# Worked Problems on a Minibinder for a Halobacterial PH Domain-Containing Protein

The target is a PH domain-containing protein from an unclassified member of the Halobacteriales.

Target sequence: MVEGIEDGPDEERLAANAEREKDAWARTLADMKTRAEAYEEEDWETIAVPAGHTAAAHPEAGSSDRFGFVHTLPGNYAATIREAIGEKDFPEYDVFRASTDGRVFLVTELLDPDSRTAILLAGSYELRTAEPLVAAAEESGVCHTHLRTLDGTHLGSFEHDDYEKFVPRIDSFRE

Starting binder sequence: QKEKKEEYRKLEEELIEKHMIFNDLMEELFEMAEKRRKGKDGSFDKKIFKYIKKDAKKVNKEINELADRIEELEKQ

Modelled complex:
């Protein structure tokens, strides 16, 4: 009887958007798994973690002067991540990303070649929330990746010199 | 073999759905925390914030359980 919510195009459009986001996330996780397997075949110790939440944090919004992407990780990864980081520097990084419907889906690779350790992080963020990060990165020349748990425990911070790996170019940021 | 493939696929789909729910809860917690830092009315948000945080912790536990089950299947 009341199955028929007469929502028409708006409800169908919202359902289609949600499905596209689920599909994009699934592809992101698959890409992360494929990359992890490639590193493992080359004898890297590899930790691949889907972040529960990723935010482009402006210095104003965060507790740190180091503006960047804050990944909140599921708590069961905390010990594994701390052990993998240890006292390593992770001097190299790479990012693979795709955009859909104003959301950026990315896999961040944090790499320590000396120990052959890789930490791969799958995340997504709303592109429009990155404008302050871009402004800060263009001024300072750096951006960061920060890892924390749900309860706010800090796991690590990593400096990057090329924010464009994380954020697609949008002319609107320049206006 | 076939049954294992089907169970694996079902678990992965369920994990993706739980992650989407977790992300939605975390987005709301993040927004509420930012409003509290900047607003004077943080007191009425405390109760709702606490409920959402409890829900996020519950979903996080479900995610961990699914991940463990998937890892178990991969070892078989």
């Amino acid at each position: 009887m009341v199955e028929g919510i007469e929502d028409g195009p708006d409800e169908e459009r919202l359902a289609a958007n949600a499905e596209r986001e689920k599909d994009a996330w699934a592809r992101t996780l698959a890409d992360m798994k494929t990359r992890a397997e490639a590193y493992e075949e080359e004898d890297w110790e590899t930790i691949a973690v889907p972040a529960g939440h990723t935010a482009a944090a402006h210095p104003e919004a965060g507790s740190s002067d180091r503006f960047g992407f804050v990944h909140t990780l599921p708590g069961n990864y905390a010990a594994t991540i701390r052990e993998a980081i240890g006292e390593k520097d992770f001097p190299e990084y790479d990012v693979f990303r795709a955009s859909t419907d104003g959301r950026v889906f990315l896999v961040t690779e944090l790499l320590d070649p000396d120990s052959r350790t890789a930490i791969l992080l799958a995340g997504s963020y709303e592109l429009r929330t990155a404008e302050p990060l871009v402004a800060a990165a263009e001024e300072s020349g750096v951006c960061h990746t920060h890892l924390r748990t749900l309860d706010g425990t800090h796991l690590g911070s990593f400096e990057h010199d090329d924010y464009e790996k994380f954020v697609p170019r949008i002319d609107s940021f320049r206006e | 073999q076939k049954e294992k493939k089907e169970e694996y696929r079902k678990l992965e789909e369920e994990l993706i759905e739980k992650h989407m729910i977790f992300n939605d809860l975390m987005e709301e917690l993040f927004e509420m925390a930012e409003k509290r830092r900047k607003g004077k009315d943080g007191s009425f948000d405390k109760k709702i914030f606490k409920y959402i945080k409890k829900d996020a912790k519950k979903v996080n536990k479900e995610i961990n359980e699914l991940a463990d089950r998937i890892e178990e299947l991969e070892k078989q």

Every structure and every change in binding below is computed, by a model that scores predicted interfaces; nothing has been measured.

## The W25 helix and the G52–H53 strand

Problem: Position 16 lies on the binder's helix 1. Could you give me your best estimate of whether I16→H strengthens, weakens or preserves binding to the target?

Solution: Weakens it greatly, by this estimate, so the starting design remains the current lead. There, I16 rests against W25 and A26 on a target helix. With histidine, the model finds no placement it trusts, so no new contacts can be read. A likely reason is polarity: histidine suits this greasy patch less well than isoleucine.

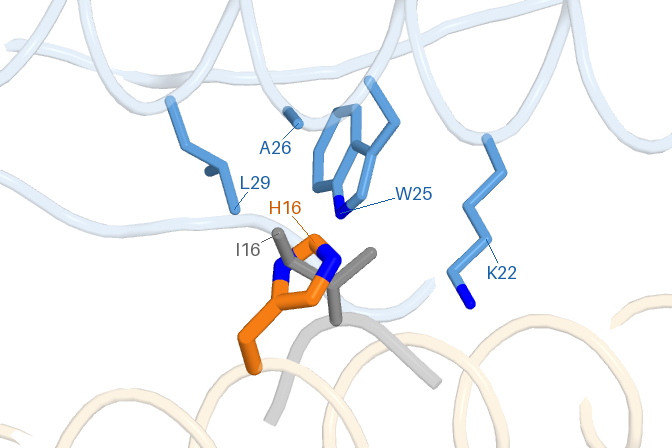
I16→H near target residues K22, W25, A26 and L29, with the old side chain gray, the new one orange and the target blue. Only one of the repeated predictions is pictured each time, with dashes for its possible hydrogen bonds; some don't hold up in repeat predictions, and the text doesn't count them.

Problem: Ten residues further along helix 1 is M26. Predict the direction in which M26→L shifts affinity for the target.

Solution: Upward; predicted affinity rises, and this mutant becomes the current lead. M26 touched the target's H53 and L150; L26 sits against G52, H53 and T72. Elsewhere, binder R37 reaches A61 and K57 forms a salt bridge with D151, while F22 leaves L150 and E27 gives up its salt bridge with R103. Both side chains are nonpolar, so the gain probably reflects fit more than a change of character.

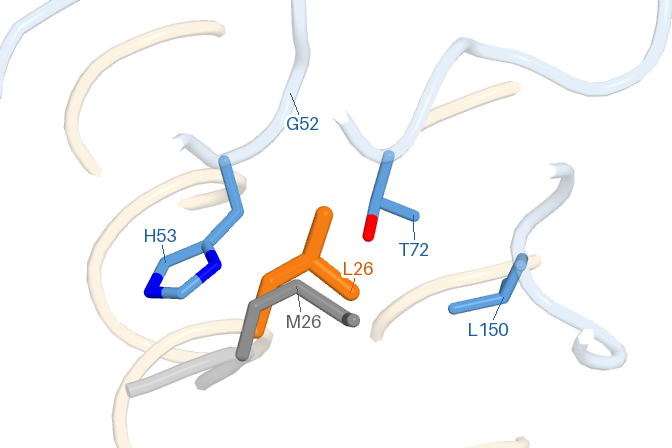
M26→L beside target residues G52, H53, T72 and L150.

Problem: Two more helix 1 positions change together. Tighter or looser binding after M20→Y/F22→W?

Solution: Much looser, the model predicts, and the current lead stays. In it, M20 lies across the target's E21, K22 and W25, and F22 rests on G52. Neither new aromatic side chain gets a reliable placement. Tryptophan's extra bulk may be hard to fit against G52, but the paired edits leave the blame unassigned.

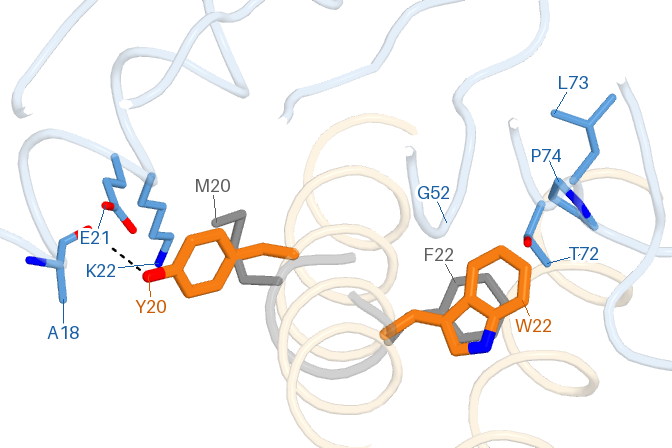
M20→Y and F22→W, with target residues A18, E21, K22, G52, T72, L73 and P74.

Problem: Now two aspartates enter helix 1. Any binding benefit from N23→D/F30→D?

Solution: None predicted. It's a liability, and the current lead stays. N23's side chain hydrogen-bonds to the backbone of the target's G52; D23 instead bonds to H53 and forms a salt bridge with R103. F30 packs against H53 and A55, whereas D30 keeps only a hydrogen bond to H53. Binder E27 also regains its salt bridge with R103, yet the design falls behind. Swapping a large aromatic for a small charged group beside A55 may be part of the cost, though the pair can't be split here.

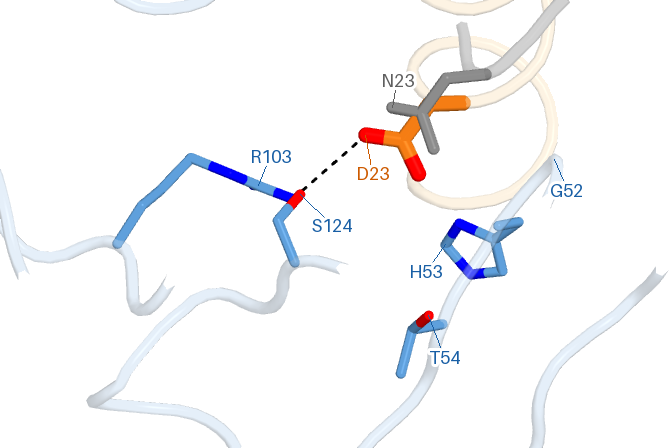
N23→D near target residues G52, H53, T54, R103 and S124.

## The H53–A55 strand and the L150 loop

Problem: One edit falls on each helix. Estimate whether F30→T/K53→L improves, impairs, or maintains binding.

Solution: Likely impairs it, and severely, so the current lead stays. T30 only grazes the target's H53, where F30 covered H53 and A55. On helix 2, K53 hardly met the L150 loop, while L53 packs on L150. That new contact doesn't rescue the mutant, which also loses the K57 salt bridge with D151. Threonine is much smaller than phenylalanine, which probably leaves the strand less covered.

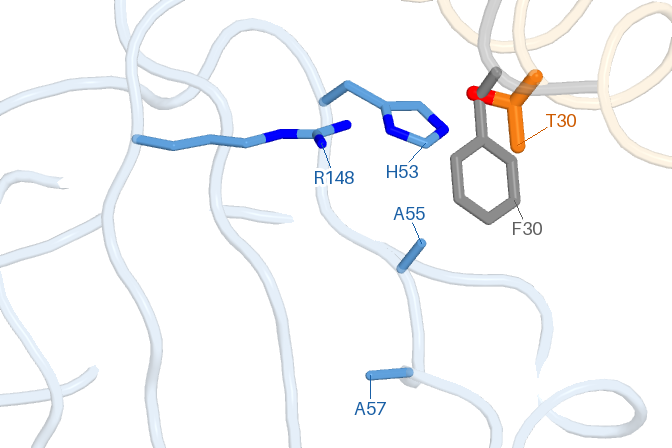
F30→T near target residues H53, A55, A57 and R148.

Problem: Could you give me your best estimate of whether F22→L/F30→S strengthens, weakens or preserves binding to the target?

Solution: Weakens it, by this estimate; the current lead is unchanged. L22 still rests on the target's G52, as F22 did, but S30 merely brushes H53. Binder M20 also leaves W25, R37 leaves A61 and K57 leaves L150, with N60 gaining L150 in partial return. Small, polar serine is the likelier weak point, though the pair doesn't prove it.

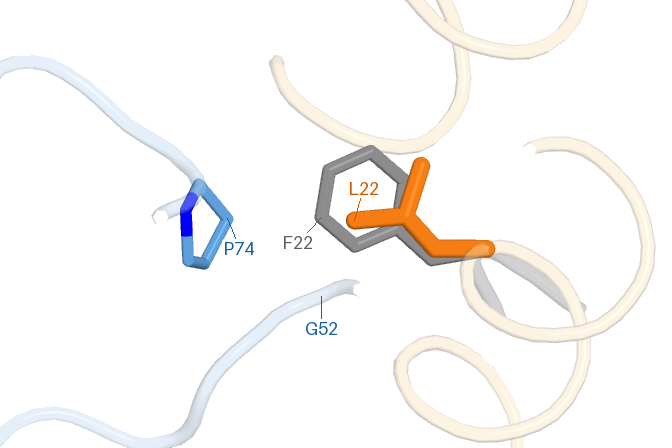
F22→L near target residues G52 and P74.

## From the K22 helix to the A61 loop

Problem: Predict the direction in which M20→Q/E27→N shifts affinity for the target.

Solution: Sharply downward; affinity likely drops, and the current lead stays. M20 lies on the target's E21, K22 and W25, while E27 packs on H53 and hydrogen-bonds to it. The model can't settle where either replacement goes. Glutamine is more polar than methionine, a probable handicap against W25, but asparagine also removes E27's charge, so the fault may be shared.

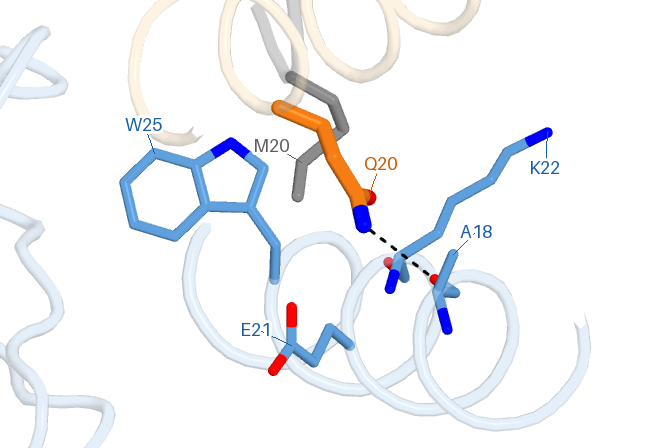
M20→Q near target residues A18, E21, K22 and W25.

Problem: Tighter or looser binding after N23→L/R37→V?

Solution: Much looser, by prediction, and the current lead holds. It has N23 hydrogen-bonded to the backbone of the target's G52 and R37 lying along A61 in a loop. In the mutant, neither side chain is placed with confidence. Leucine's side chain can't form a hydrogen bond, which may matter at position 23; the share due to valine is unknown.

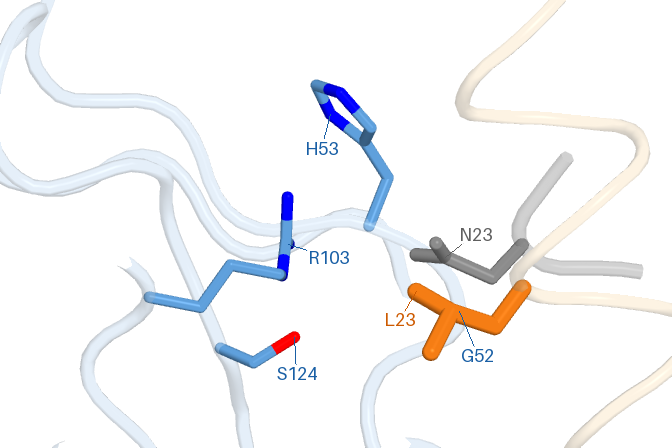
N23→L near target residues G52, H53, R103 and S124.

Problem: Y8 is near the start of helix 1, and N64 is on helix 2. Any binding benefit from Y8→L/N64→P?

Solution: None expected. It's a liability, so the current lead stays. Y8 hydrogen-bonds to the target's K33, and L8 finds no lasting partner. P64 still touches N76, as N64 did. K57 loses its salt bridge with D151, while N60 gains L150. Leucine can't replace tyrosine's hydrogen bond, a plausible part of the loss, but proline came with it.

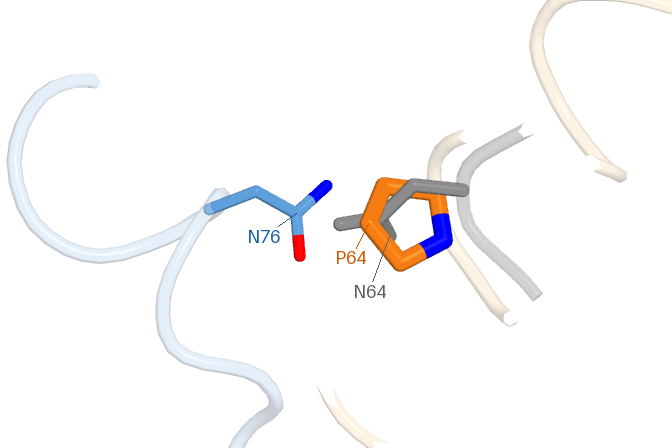
N64→P near target residue N76.

## The G52, R103 and N76 contacts

Problem: Here N23 changes alone. Estimate whether N23→D improves, impairs, or maintains binding.

Solution: Likely impairs it, and the current lead stays. D23 gains a salt bridge with the target's R103 but gives up N23's hydrogen bond to the backbone of G52, and binder R37 drifts off A61. In this setting, it seems, the new charge pairing doesn't repay what is lost.

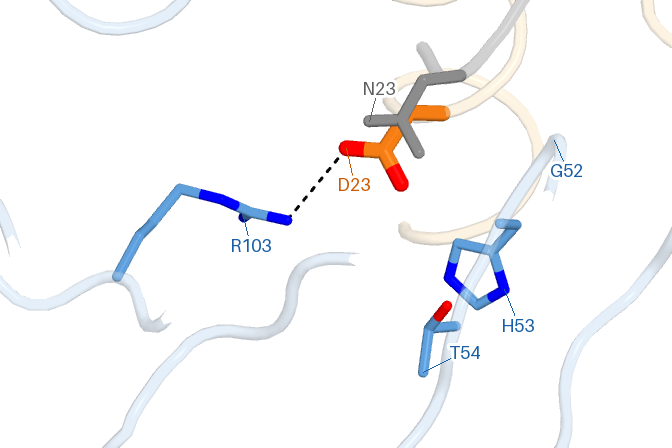
N23→D near target residues G52, H53, T54 and R103.

Problem: Could you give me your best estimate of whether M20→E/L26→P strengthens, weakens or preserves binding to the target?

Solution: Weakens it greatly, by this estimate; the current lead remains. M20 covers the target's E21, K22 and W25, and L26 sits on G52, H53 and T72. Neither replacement has a dependable position in the model. Proline tends to disrupt helices, a likely problem in the middle of helix 1, though glutamate may add to the damage.

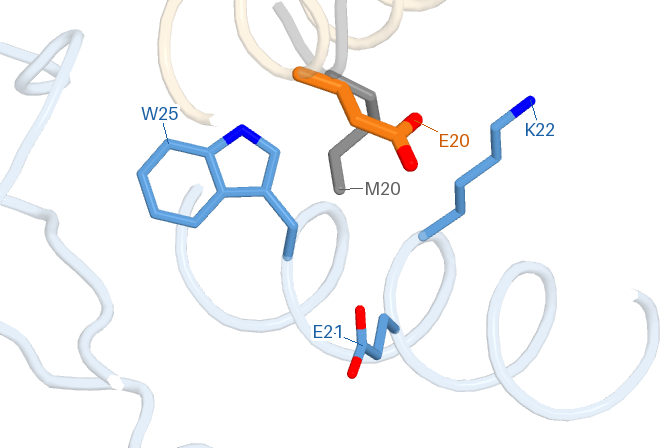
M20→E near target residues E21, K22 and W25.

Problem: Predict the direction in which N64→Y shifts affinity for the target.

Solution: Downward; affinity likely drops, and the current lead stays. Y64 still lies against the target's N76, just as N64 did. The only other listed change is the loss of binder R37's contact with A61. These contacts don't really explain the result; tyrosine's greater size may be awkward here.

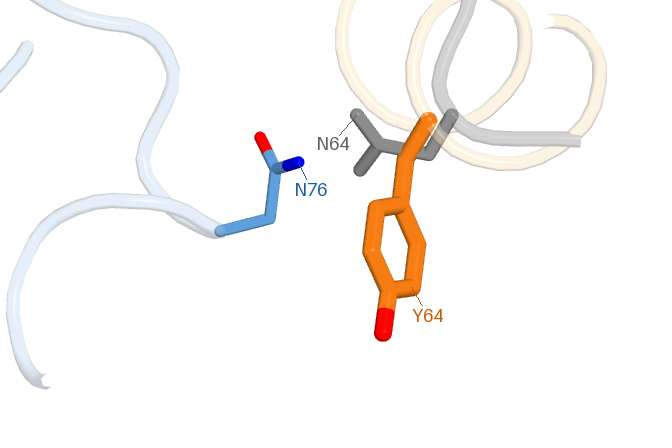
N64→Y near target residue N76.

Problem: E27 faces the target from helix 1. Tighter or looser binding after E27→I?

Solution: Much looser, the model predicts, so the current lead stays. E27 both packs on the target's H53 and hydrogen-bonds to it. I27 has no trustworthy placement. Isoleucine has neither the charge nor the hydrogen-bonding ability of glutamate, which probably accounts for much of the loss, since this edit stands alone.

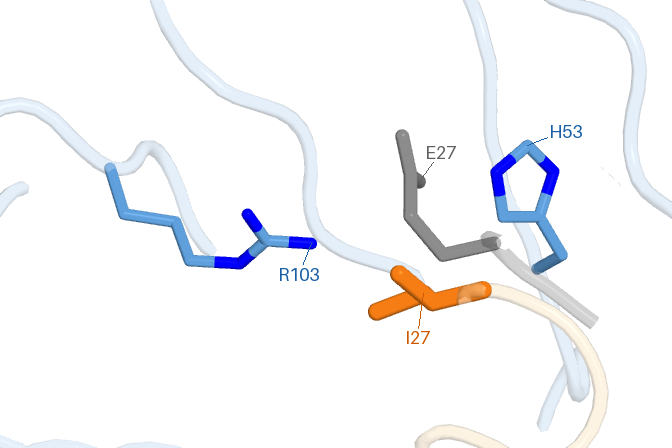
E27→I near target residues H53 and R103.

## The strand and its neighbouring loops

Problem: Any binding benefit from N23→Q/R37→S?

Solution: None predicted. It's a serious liability, and the current lead stays. Q23 packs on the target's W25 and G52 but lacks N23's hydrogen bond to the G52 backbone. S37 has no lasting contact, where R37 had A61. Binder K53 gains L150 and N60 a hydrogen bond to N76, but E27 loses its hydrogen bond to H53. Serine is far shorter than arginine, which may explain the lost A61 contact; the penalty can't be divided between the edits.

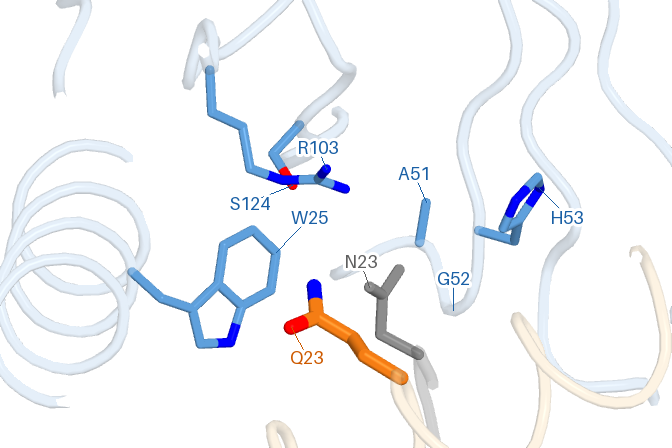
N23→Q near target residues W25, A51, G52, H53, R103 and S124.

Problem: Estimate whether F30→D/N60→Q improves, impairs, or maintains binding.

Solution: Likely impairs it; the current lead stays. D30 just skims the target's H53, while F30 packed on H53 and A55. On helix 2, Q60 keeps N60's contact with P74 and adds a hydrogen bond to the backbone of G75. E27 trades its H53 hydrogen bond for a salt bridge with R103, and R37 leaves A61. Losing the large aromatic at position 30 is the likelier cost, given Q60's added contact.

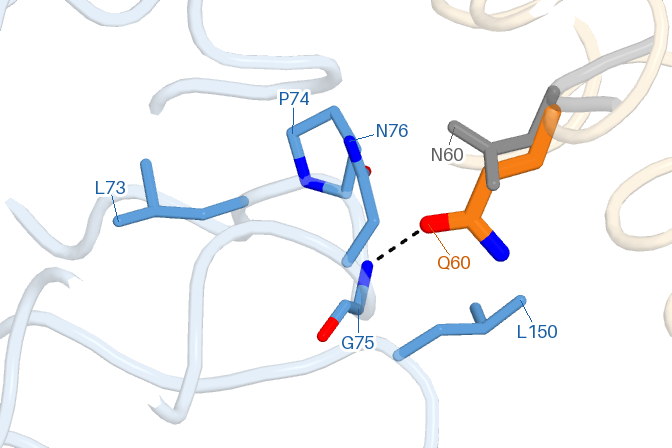
N60→Q near target residues L73, P74, G75, N76 and L150.

Problem: Could you give me your best estimate of whether F22→L/N60→S strengthens, weakens or preserves binding to the target?

Solution: Strengthens it, by this estimate, and this mutant becomes the current lead. L22 rests on the target's G52 as F22 did, and S60 only skims P74. R37's contact with A61 and K57's salt bridge with D151 both disappear, so the contacts don't explain the gain. Leucine at least keeps a nonpolar side chain on G52. Which edit helps, or whether both do, remains open.

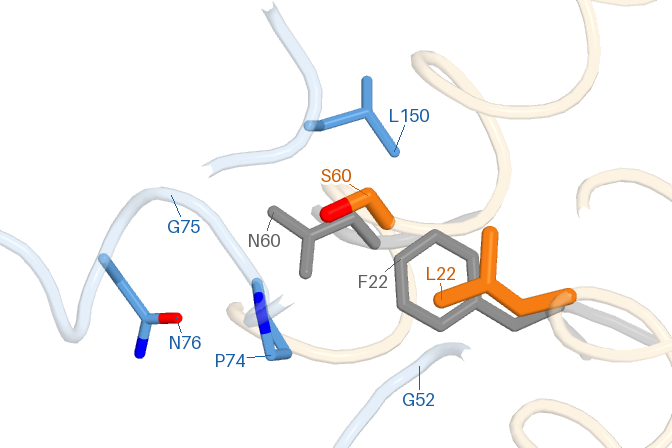
F22→L and N60→S, with target residues G52, P74, G75, N76 and L150.

Problem: E31 has no lasting target contact. Predict the direction in which E31→R shifts affinity for the target.

Solution: Neither direction; predicted affinity is about unchanged, and the current lead stays. R31 barely meets the target's E126. Binder H19 moves from P50 to G52, and K57 regains its salt bridge with D151. The charges of R31 and E126 are opposite, but so slight a contact probably contributes little.

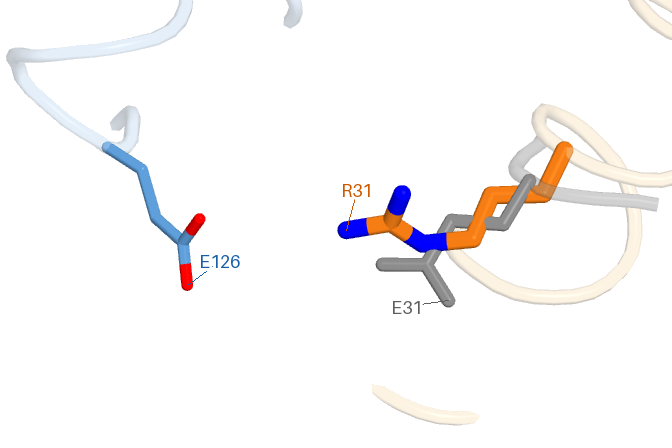
E31→R near target residue E126.

Problem: Two helix 1 residues become aspartate. Tighter or looser binding after E17→D/N23→D?

Solution: Tighter, by prediction, and this mutant becomes the current lead. D17 keeps E17's salt bridge with the target's K22. N23 only grazed G52, H53 and R103 in the previous lead, and D23 forms a salt bridge with R103. H19 moves from P50 to G52. N23→D lost when tried alone, but there it gave up a hydrogen bond to G52 that the previous lead no longer had. That may be why it fares better here, though E17→D came with it.

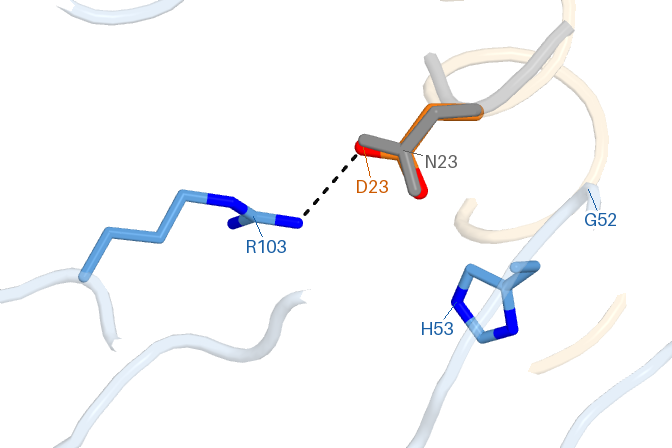
N23→D near target residues G52, H53 and R103.

## The whole interface

The last lead is the overall best, and it is predicted to bind far better than the starting design. It carries E17→D, F22→L, N23→D, M26→L and N60→S.

Final binder sequence: QKEKKEEYRKLEEELIDKHMILDDLLEELFEMAEKRRKGKDGSFDKKIFKYIKKDAKKVSKEINELADRIEELEKQ

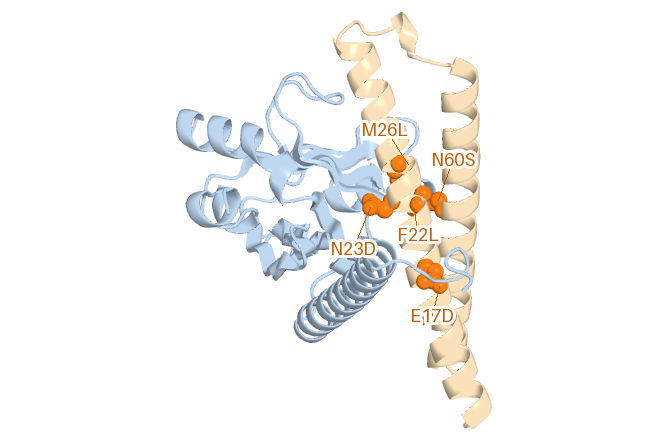
The whole final complex, with the target pale blue, the binder pale orange and the side chains that differ from the start shown as orange spheres.

## What this target wants from a binder

The predictions favor a helix 1 that is nonpolar where it meets the target's W25 helix and G52–H53 strand, with acids placed to meet its basic residues.

Keep I16 and M20 nonpolar on the W25 side. Histidine at 16 fails alone; tyrosine, glutamine and glutamate at 20 all fail, though always beside a second edit. At 26, leucine is favored over methionine, and proline is best avoided. At 22, leucine serves well against G52, while tryptophan fails in a pair. At 30, keep phenylalanine over H53 and A55: aspartate, threonine and serine all lose, again only in pairs.

For charge, keep glutamate at 27 for H53, and an acid at 17 for K22. Aspartate at 23 can reach R103, but its value depends on the rest of the design; leucine and glutamine there sit in failed pairs. R37 is worth keeping, with some doubt, since its A61 contact comes and goes even among the better designs.

Helix 2 plays a supporting part. Asparagine at 64 is favored over tyrosine beside N76, serine at 60 is acceptable, K57 packs on L150, and E74 pairs with K33. Position 31 appears free to vary.